The binder covers a mixed surface of helices, strands and loops on a zinc/iron-chelating domain-containing protein from Bacteroidota, where acidic side chains lie among aromatic and aliphatic ones. It is a 65-residue minibinder with a leading loop and two helices. All structures and binding effects described here are computational predictions, with no experimental measurement behind them.

Target sequence: MSDSWRKKIFLEIRKKPGKQAEKVAFEAEKAVFEHTDCLGCARCCKGYNAILEEEDVIRISAHLKLEPHQFAATYMMVDEDDEWCLNGSPCPFLQADNKCSIYPVRPASCADYPHMGSPGLVNREELTLINADICPAVDEILLQIEKKLQDL

Starting binder: PPRSMGGLSYYETKEELIEFDIRRLSLYLEAVERLIEAGASIEEVLAVAEKARAAIALIKRRKAQ

Each trial makes swaps in the binder and compares the result with the reference, the best design up to that point. The starting binder is the first reference.

What do Met5Ala and Glu30Arg do together? The binder's loop residue Met5 rests on target Tyr48, while Glu30, in the first helix, hydrogen-bonds to target His69. The pair ranks worse and is dropped. No reliable pose emerges, so new contacts cannot be read. Losing methionine's greasy reach or reversing the charge beside His69 could each be responsible.

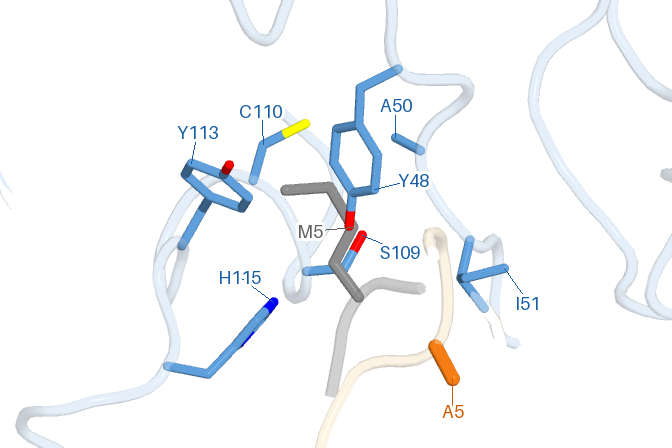
Met5Ala near target Tyr48, Ala50 and Tyr113, with the old side chain gray, the new one orange and target residues blue. In every panel, a dashed line is a polar contact in that particular model; the text follows the consensus of the predictions, so the two can differ.

How does the binder respond to Gly6Glu with Arg62Lys? Gly6 grazes target Ile51, and Arg62, in the second helix, hydrogen-bonds to the backbone of target Asp82. This variant ranks far worse, and its placement is uncertain. Lysine may not reproduce arginine's bond, or an added acid may suit this acidic target poorly.

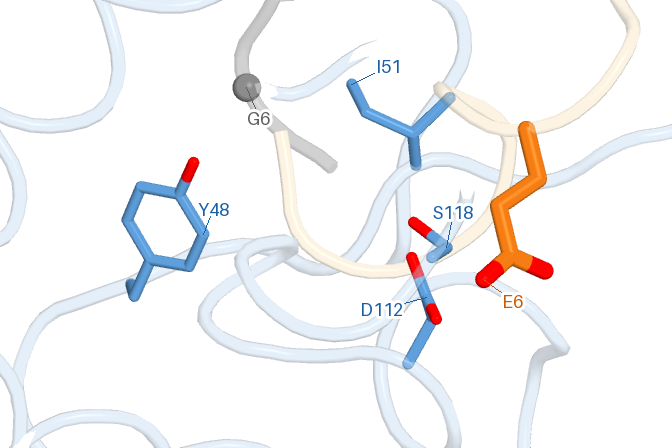
Gly6Glu, laid onto the earlier pose, near target Tyr48, Ile51 and Asp112.

What about two conservative swaps, Glu30Asp and Val48Thr? Glu30 bonds to target His69, and Val48, in the second helix, sits against target Ala73. They are predicted to weaken binding greatly, and the model cannot settle on a pose. Aspartate shortens the reach, while threonine puts a hydroxyl into a nonpolar contact; either might matter.

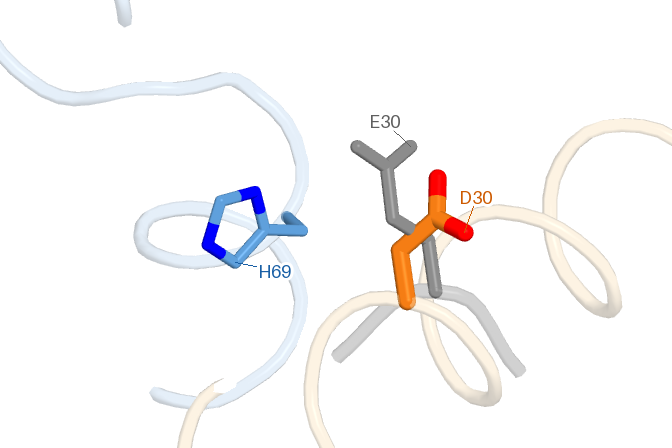
Glu30Asp beside target His69.

How do Arg23Phe and Leu58Ile fare? Arg23, in the first helix, brushes target Glu54, and Leu58, in the second, nestles against target Val78, Asp82 and Trp84. The design comes out behind in the prediction. Phe23 lies against Glu54 and Val57, and Ile58 keeps leucine's partners, but the binder shifts and its Tyr28 and Lys51 lose hydrogen bonds to the target's Met76 backbone. Isoleucine's branch near the backbone may alter how the helix sits, though neither swap is isolated.

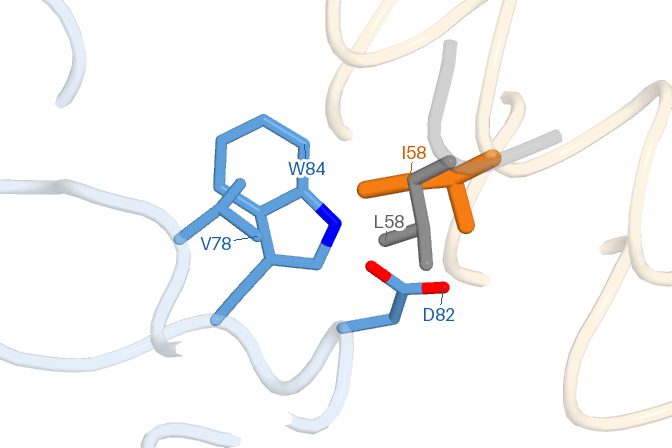
Leu58Ile among target Val78, Asp82 and Trp84.

What follows from Glu19Ala and Ala54Lys? These binder positions, one in each helix, have no steady contact with the target. The pair ranks better and becomes the reference. Neither new residue makes a lasting contact either, but the pose moves: binder Arg3 pairs backbones with target Asn49, Ser4 trades target His115 for a hydrogen bond to Asp79, and Met5 meets target Ile130. The effect seems indirect, perhaps because both swaps make the binder more positive opposite an acidic surface.

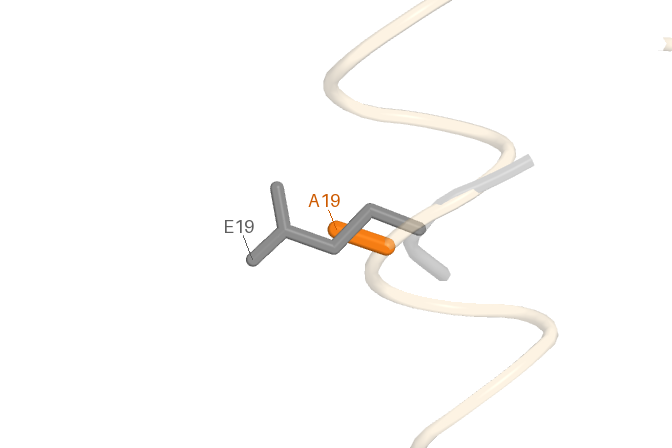
Glu19Ala, with no target residue close enough to be drawn.

Where do Tyr28Leu and Arg34Glu lead? In the first helix, Tyr28 lies on target Ala72 and Trp84 and hydrogen-bonds to the Met76 backbone, while Arg34 leans on target His69. The swaps are predicted to strengthen binding, and both join the reference. Leu28 retains the packing without the hydrogen bond. Glu34 stays against His69 and adds hydrogen bonds to it and to target Gln70. Those bonds plausibly outweigh what is lost, including loop contacts with target Ile130 and His115, although the credit cannot be divided.

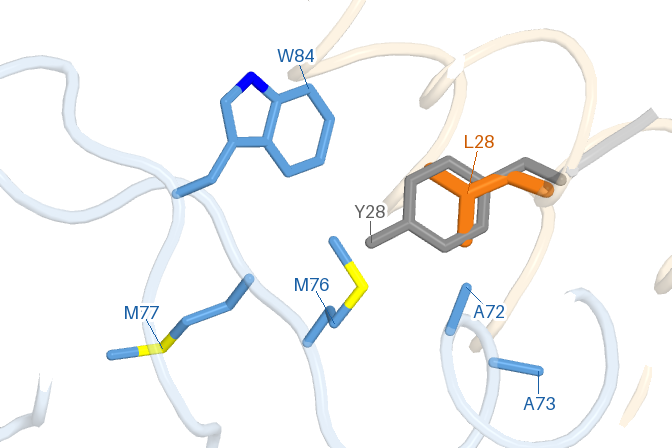
Tyr28Leu near target Ala72, Met76 and Trp84.

What is the effect of Ser4Asp with Leu58Ser? Ser4 now has no steady partner, whereas Leu58 covers target Val78, Asp82 and Trp84. The variant ranks lower and is set aside. In a shifted pose, Asp4 only skims target Arg124 and Leu127, and Ser58 hydrogen-bonds to Asp82 but leaves Val78 and Trp84. A small polar residue is probably a poor substitute for leucine on that patch.

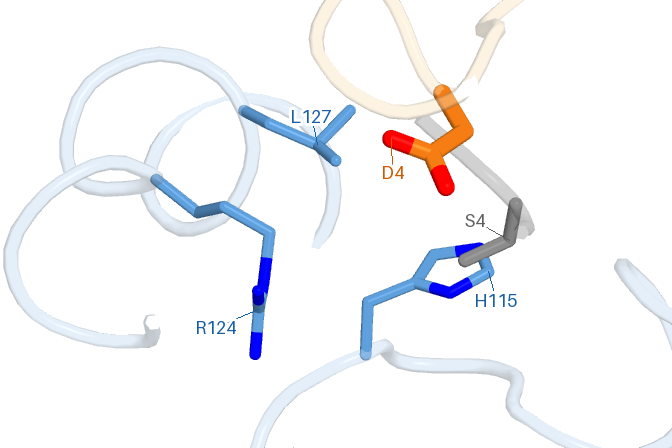
Ser4Asp near target His115, Arg124 and Leu127, with the old binder laid onto the new pose.

How do Leu27Phe and Glu34Asp change things? Leu27, in the first helix, fits against target Pro68, His69 and Ala72, and Glu34 bonds to target His69 and Gln70. The prediction puts this pair far behind. Phe27 touches the same residues as leucine, while Asp34 keeps only the hydrogen bond to His69. The shorter acid apparently cannot reach Gln70, and the ring may also be too bulky for its site.

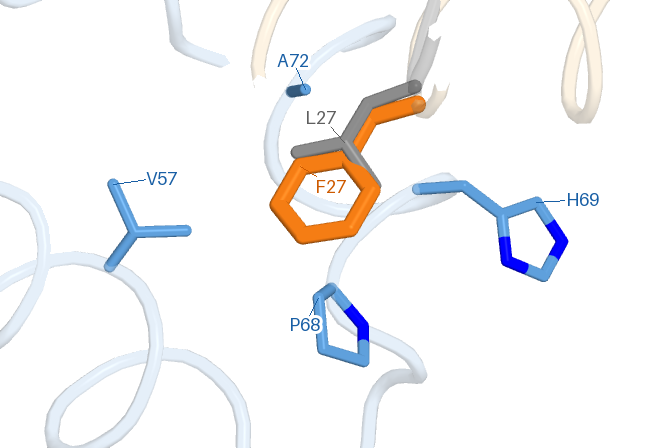
Leu27Phe near target Val57, Pro68, His69 and Ala72.

What happens with Ser4Asn and Val48Phe? Ser4 holds nothing steadily, and Val48 rests on target Ala73. The design ranks far lower, with no dependable pose. Phenylalanine may crowd a spot that fits valine. Both replacements of Val48 have now accompanied a large drop, which suggests a need for a compact nonpolar residue, though each came with another swap.

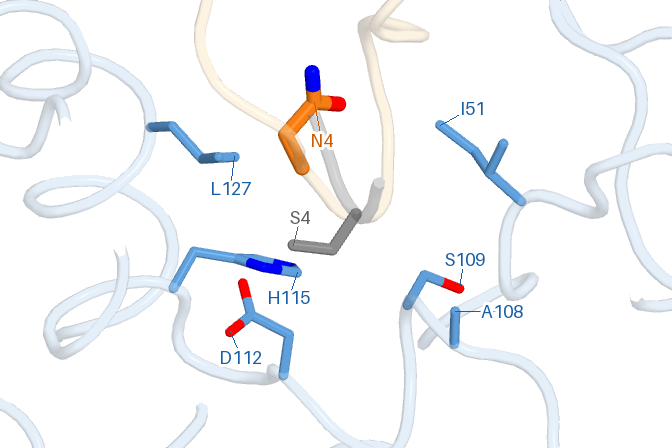
Ser4Asn near target Ile51, Asp112 and His115.

What comes of Asp21Gly and Glu30Gln? In the first helix, Asp21 hydrogen-bonds to target Trp84, and Glu30 to target His69. Together they are predicted to diminish binding sharply. Gln30 preserves glutamate's contacts, but Gly21 hardly reaches Trp84. Position 21 is the likelier cause, since glycine both removes the bond and tends to destabilize a helix.

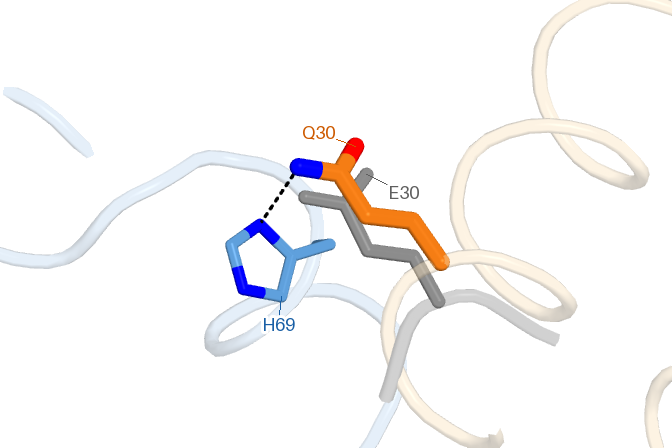
Glu30Gln beside target His69.

How does Arg3Pro combine with Glu34Arg? The loop's Arg3 has no steady contact in the reference, and Glu34 bonds to target His69 and Gln70. The combination ranks far worse. The pose shifts, Pro3 meets target Arg124, and Arg34 touches His69 without either hydrogen bond. This reversal supports the idea that glutamate contributed to the earlier gain, though proline may add a cost by constraining the loop.

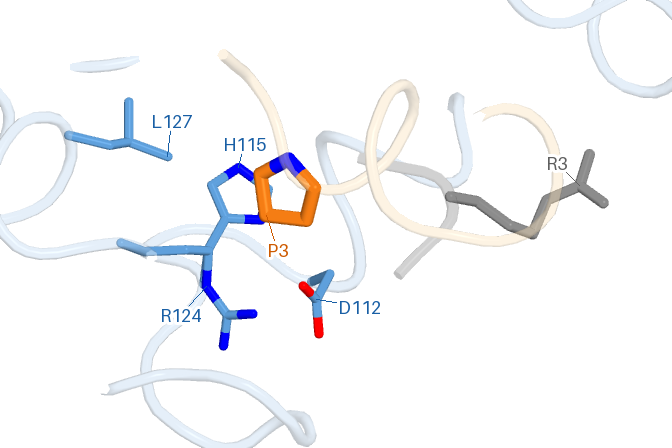
Arg3Pro near target His115, Arg124 and Leu127, with the old binder laid onto the new pose.

What if Arg23Tyr accompanies Glu30Leu? Arg23 now forms a salt bridge with target Glu54, and Glu30 bonds to target His69. The ranking is about the same, so the reference stays. Tyr23 and Leu30 lie against those same partners without the polar bonds. Neither bond therefore seems essential, and the earlier drops involving position 30 may reflect side-chain fit or the accompanying swaps.

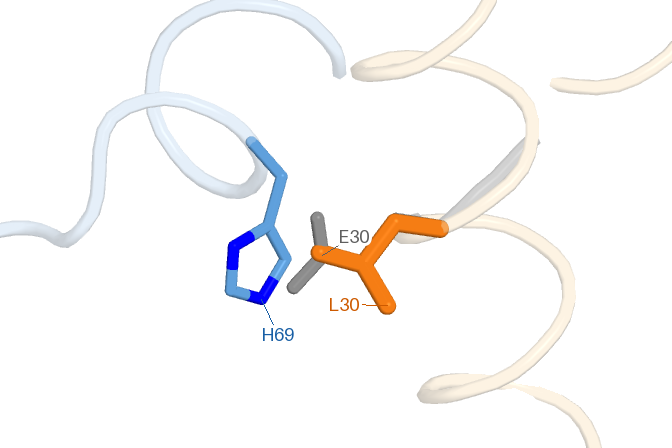
Glu30Leu beside target His69.

What do Phe20Tyr and Arg23Ile bring? Phe20, in the first helix, spreads over target Glu53, Glu54 and Trp84, and Arg23 pairs with Glu54. Predicted binding is essentially unchanged, and neither swap is kept. Tyr20 retains only Glu54, which Ile23 scarcely meets. The lost contacts appear to contribute little.

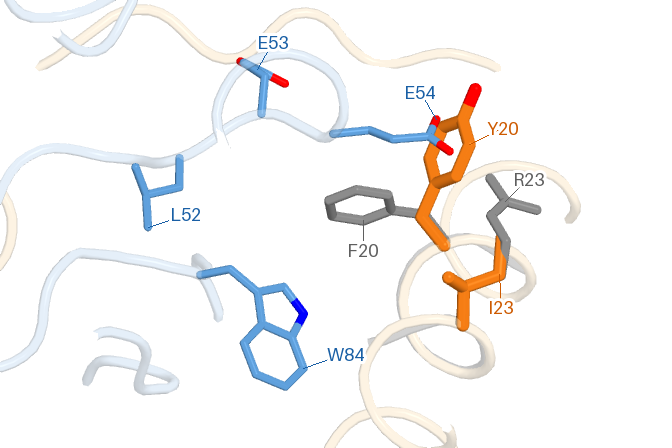
Phe20Tyr and Arg23Ile near target Glu53, Glu54 and Trp84.

How about Met5Tyr with Arg23Tyr? Met5 only grazes target Leu127 in this reference, while Arg23 has its salt bridge to target Glu54. The variant comes out level, leaving the reference in place. Tyr5 brushes target His115, Tyr23 brushes Glu54, and binder Phe20 slips off target Trp84. At position 5, one slight contact seems simply to replace another.

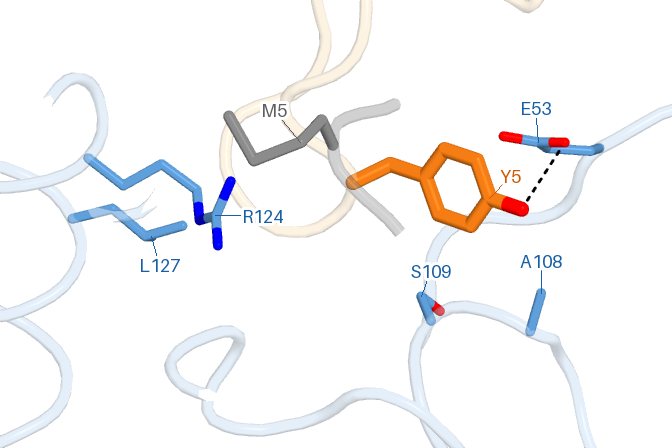
Met5Tyr near target Glu53, Arg124 and Leu127.

What results from Gly6Lys and Arg23Met? Gly6 lightly touches target Ile51, and Arg23 pairs with target Glu54. The pair ranks alongside the reference and is not adopted. Lys6 gains a salt bridge to target Asp81 and lies against Leu127 and Ile130, while Met23 nearly leaves Glu54 and binder Phe20 loses target Trp84. Since losses like these have cost little before, the new loop contacts apparently add little.

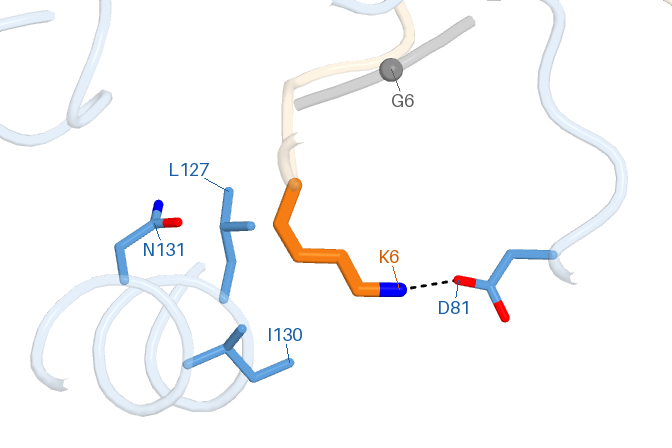
Gly6Lys near target Asp81, Leu127 and Ile130, with the old binder laid onto the new pose.

Where do Arg3Tyr and Glu34Pro leave the design? Arg3 lacks a steady partner, and Glu34 bonds to target His69 and Gln70. The swaps are predicted to weaken binding. Tyr3 finds target Leu127, but Pro34 is almost clear of His69, and as the pose shifts, binder Leu58 loses target Trp84. Proline cannot make glutamate's side-chain bonds and may also distort the helix.

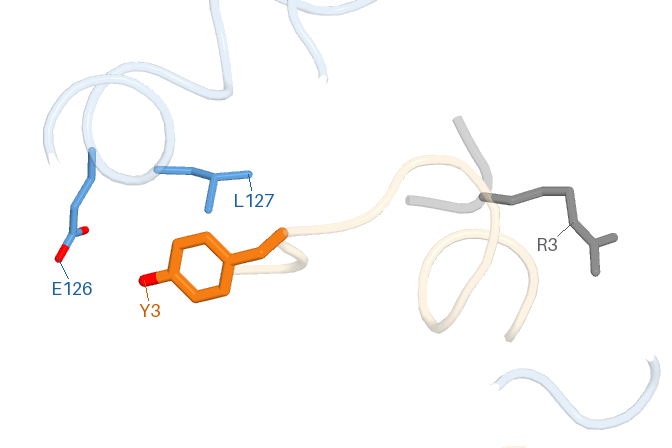
Arg3Tyr near target Glu126 and Leu127, with the old binder laid onto the new pose.

What do Phe20Ala and Leu46Arg do? Phe20 covers target Glu53, Glu54 and Trp84, while Leu46, in the second helix, has no steady target contact. The design ranks higher and becomes the reference. Ala20 just brushes Glu54, and Arg46 finds no lasting partner. The gains lie in the loop, where binder Pro2 meets target Ile130 and the backbones of Arg3 and Ser4 hydrogen-bond to target Asp81. Removing the ring may let the loop settle, or the added positive charge may help; contacts at the swapped positions do not explain the result.

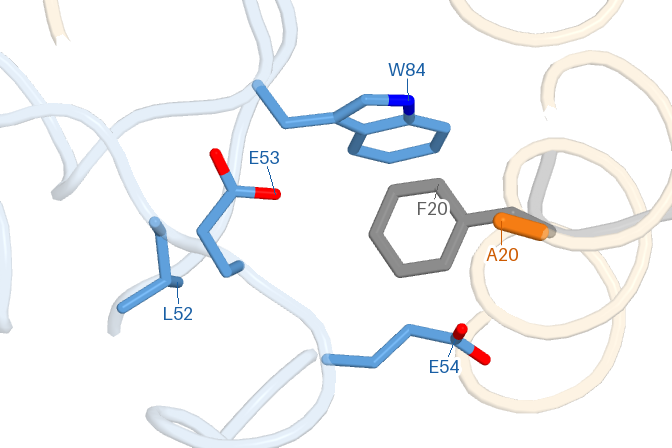
Phe20Ala near target Glu53, Glu54 and Trp84.

How do the loop swaps Pro2Arg and Ser9Gly compare? Pro2 sits on target Ile130, and Ser9 hydrogen-bonds to target Glu53. The ranking hardly moves, and the reference stands. Arg2 skims target Tyr48, Gly9 holds nothing steadily, and the loop's backbone bonds to target Asn49 and Asp81 disappear. Binder Tyr10 now meets Glu53 and Arg62 forms a salt bridge with target Glu83, which may compensate.

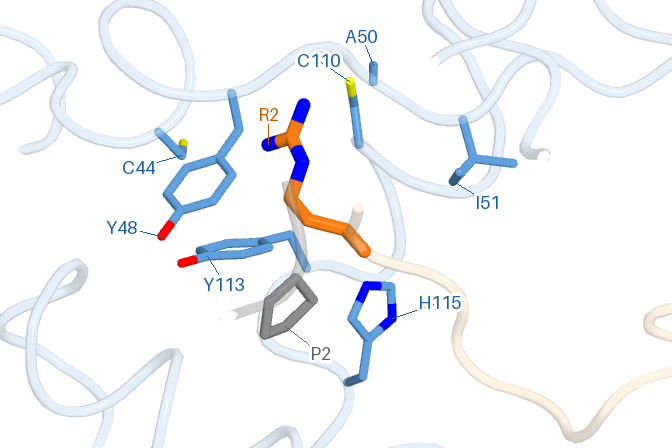
Pro2Arg near target Tyr48, Ile51 and His115, with the old binder laid onto the new pose.

What is the result of Tyr11Phe with Arg24Asn? The loop's Tyr11 grazes target Glu53. Arg24, in the first helix, bonds to the target's Leu52 backbone, forms a salt bridge with Glu53 and lies against Glu54, Met76 and Trp84. The prediction shows no real change, so the swaps are not kept. Phe11 has no steady contact, Asn24 retains only Trp84, and the loop loses some of its hold on target Asp81, Arg124 and Glu53. The contacts do not explain why so much loss is tolerated.

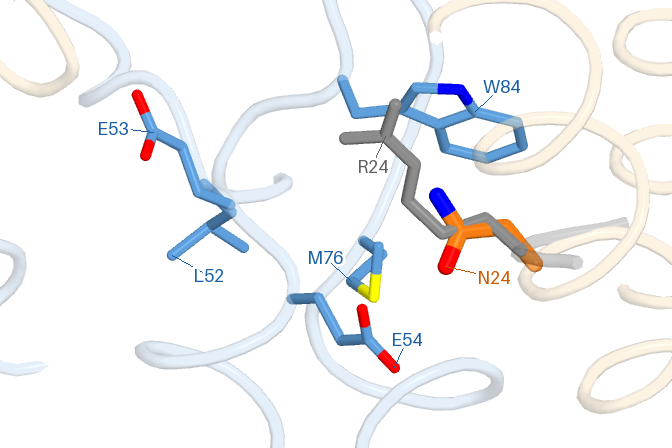
Arg24Asn near target Leu52, Glu53, Met76 and Trp84.

The best design overall carries Glu19Ala, Phe20Ala, Tyr28Leu, Arg34Glu, Leu46Arg and Ala54Lys. It ranks far better than the start, and its interface is predicted with confidence.

Final binder: PPRSMGGLSYYETKEELIAADIRRLSLLLEAVEELIEAGASIEEVRAVAEKARKAIALIKRRKAQ

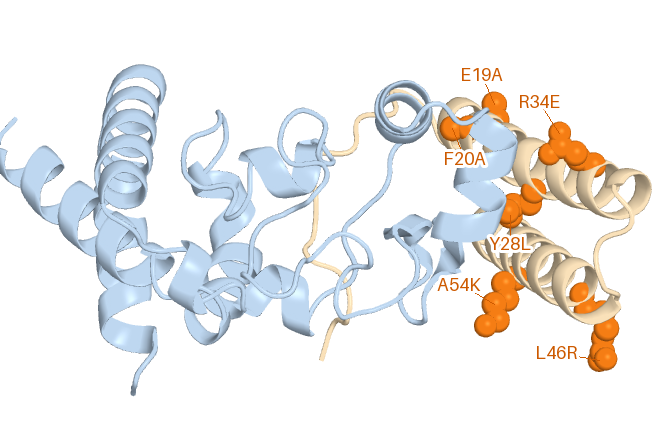
The whole final complex, with the target pale blue, the binder pale orange and side chains that differ from the start as orange spheres.

The predictions favor a binder that holds two patches of this target, although paired swaps make each position's role an inference. On the target's helical patch, they favor glutamate at binder position 34, long enough to bond to both His69 and Gln70, leucine at 27 against Pro68 and Ala72, and compact valine at 48 against Ala73. On the target's strands, they favor Asp21 bonding to Trp84, Leu28 packing beside it and Leu58 covering Val78 and Trp84. Binder Lys51, Arg61 and Arg62 add polar links to the target's Met76 backbone and Asp82, though their individual value is unresolved.

Binder positions 20, 23 and 24, near target Glu53 and Glu54, appear more forgiving, and position 30 can take leucine. The loop's contacts vary between models, so they are a weak guide, even though Met5 finishes nestled among target Cys44, Tyr48 and Tyr113. Added positive charge away from the contact surface accompanies two of the gains. The predictions argue against aspartate, arginine or proline at 34, a polar or bulky residue at 48, isoleucine or serine at 58, and glycine at 21.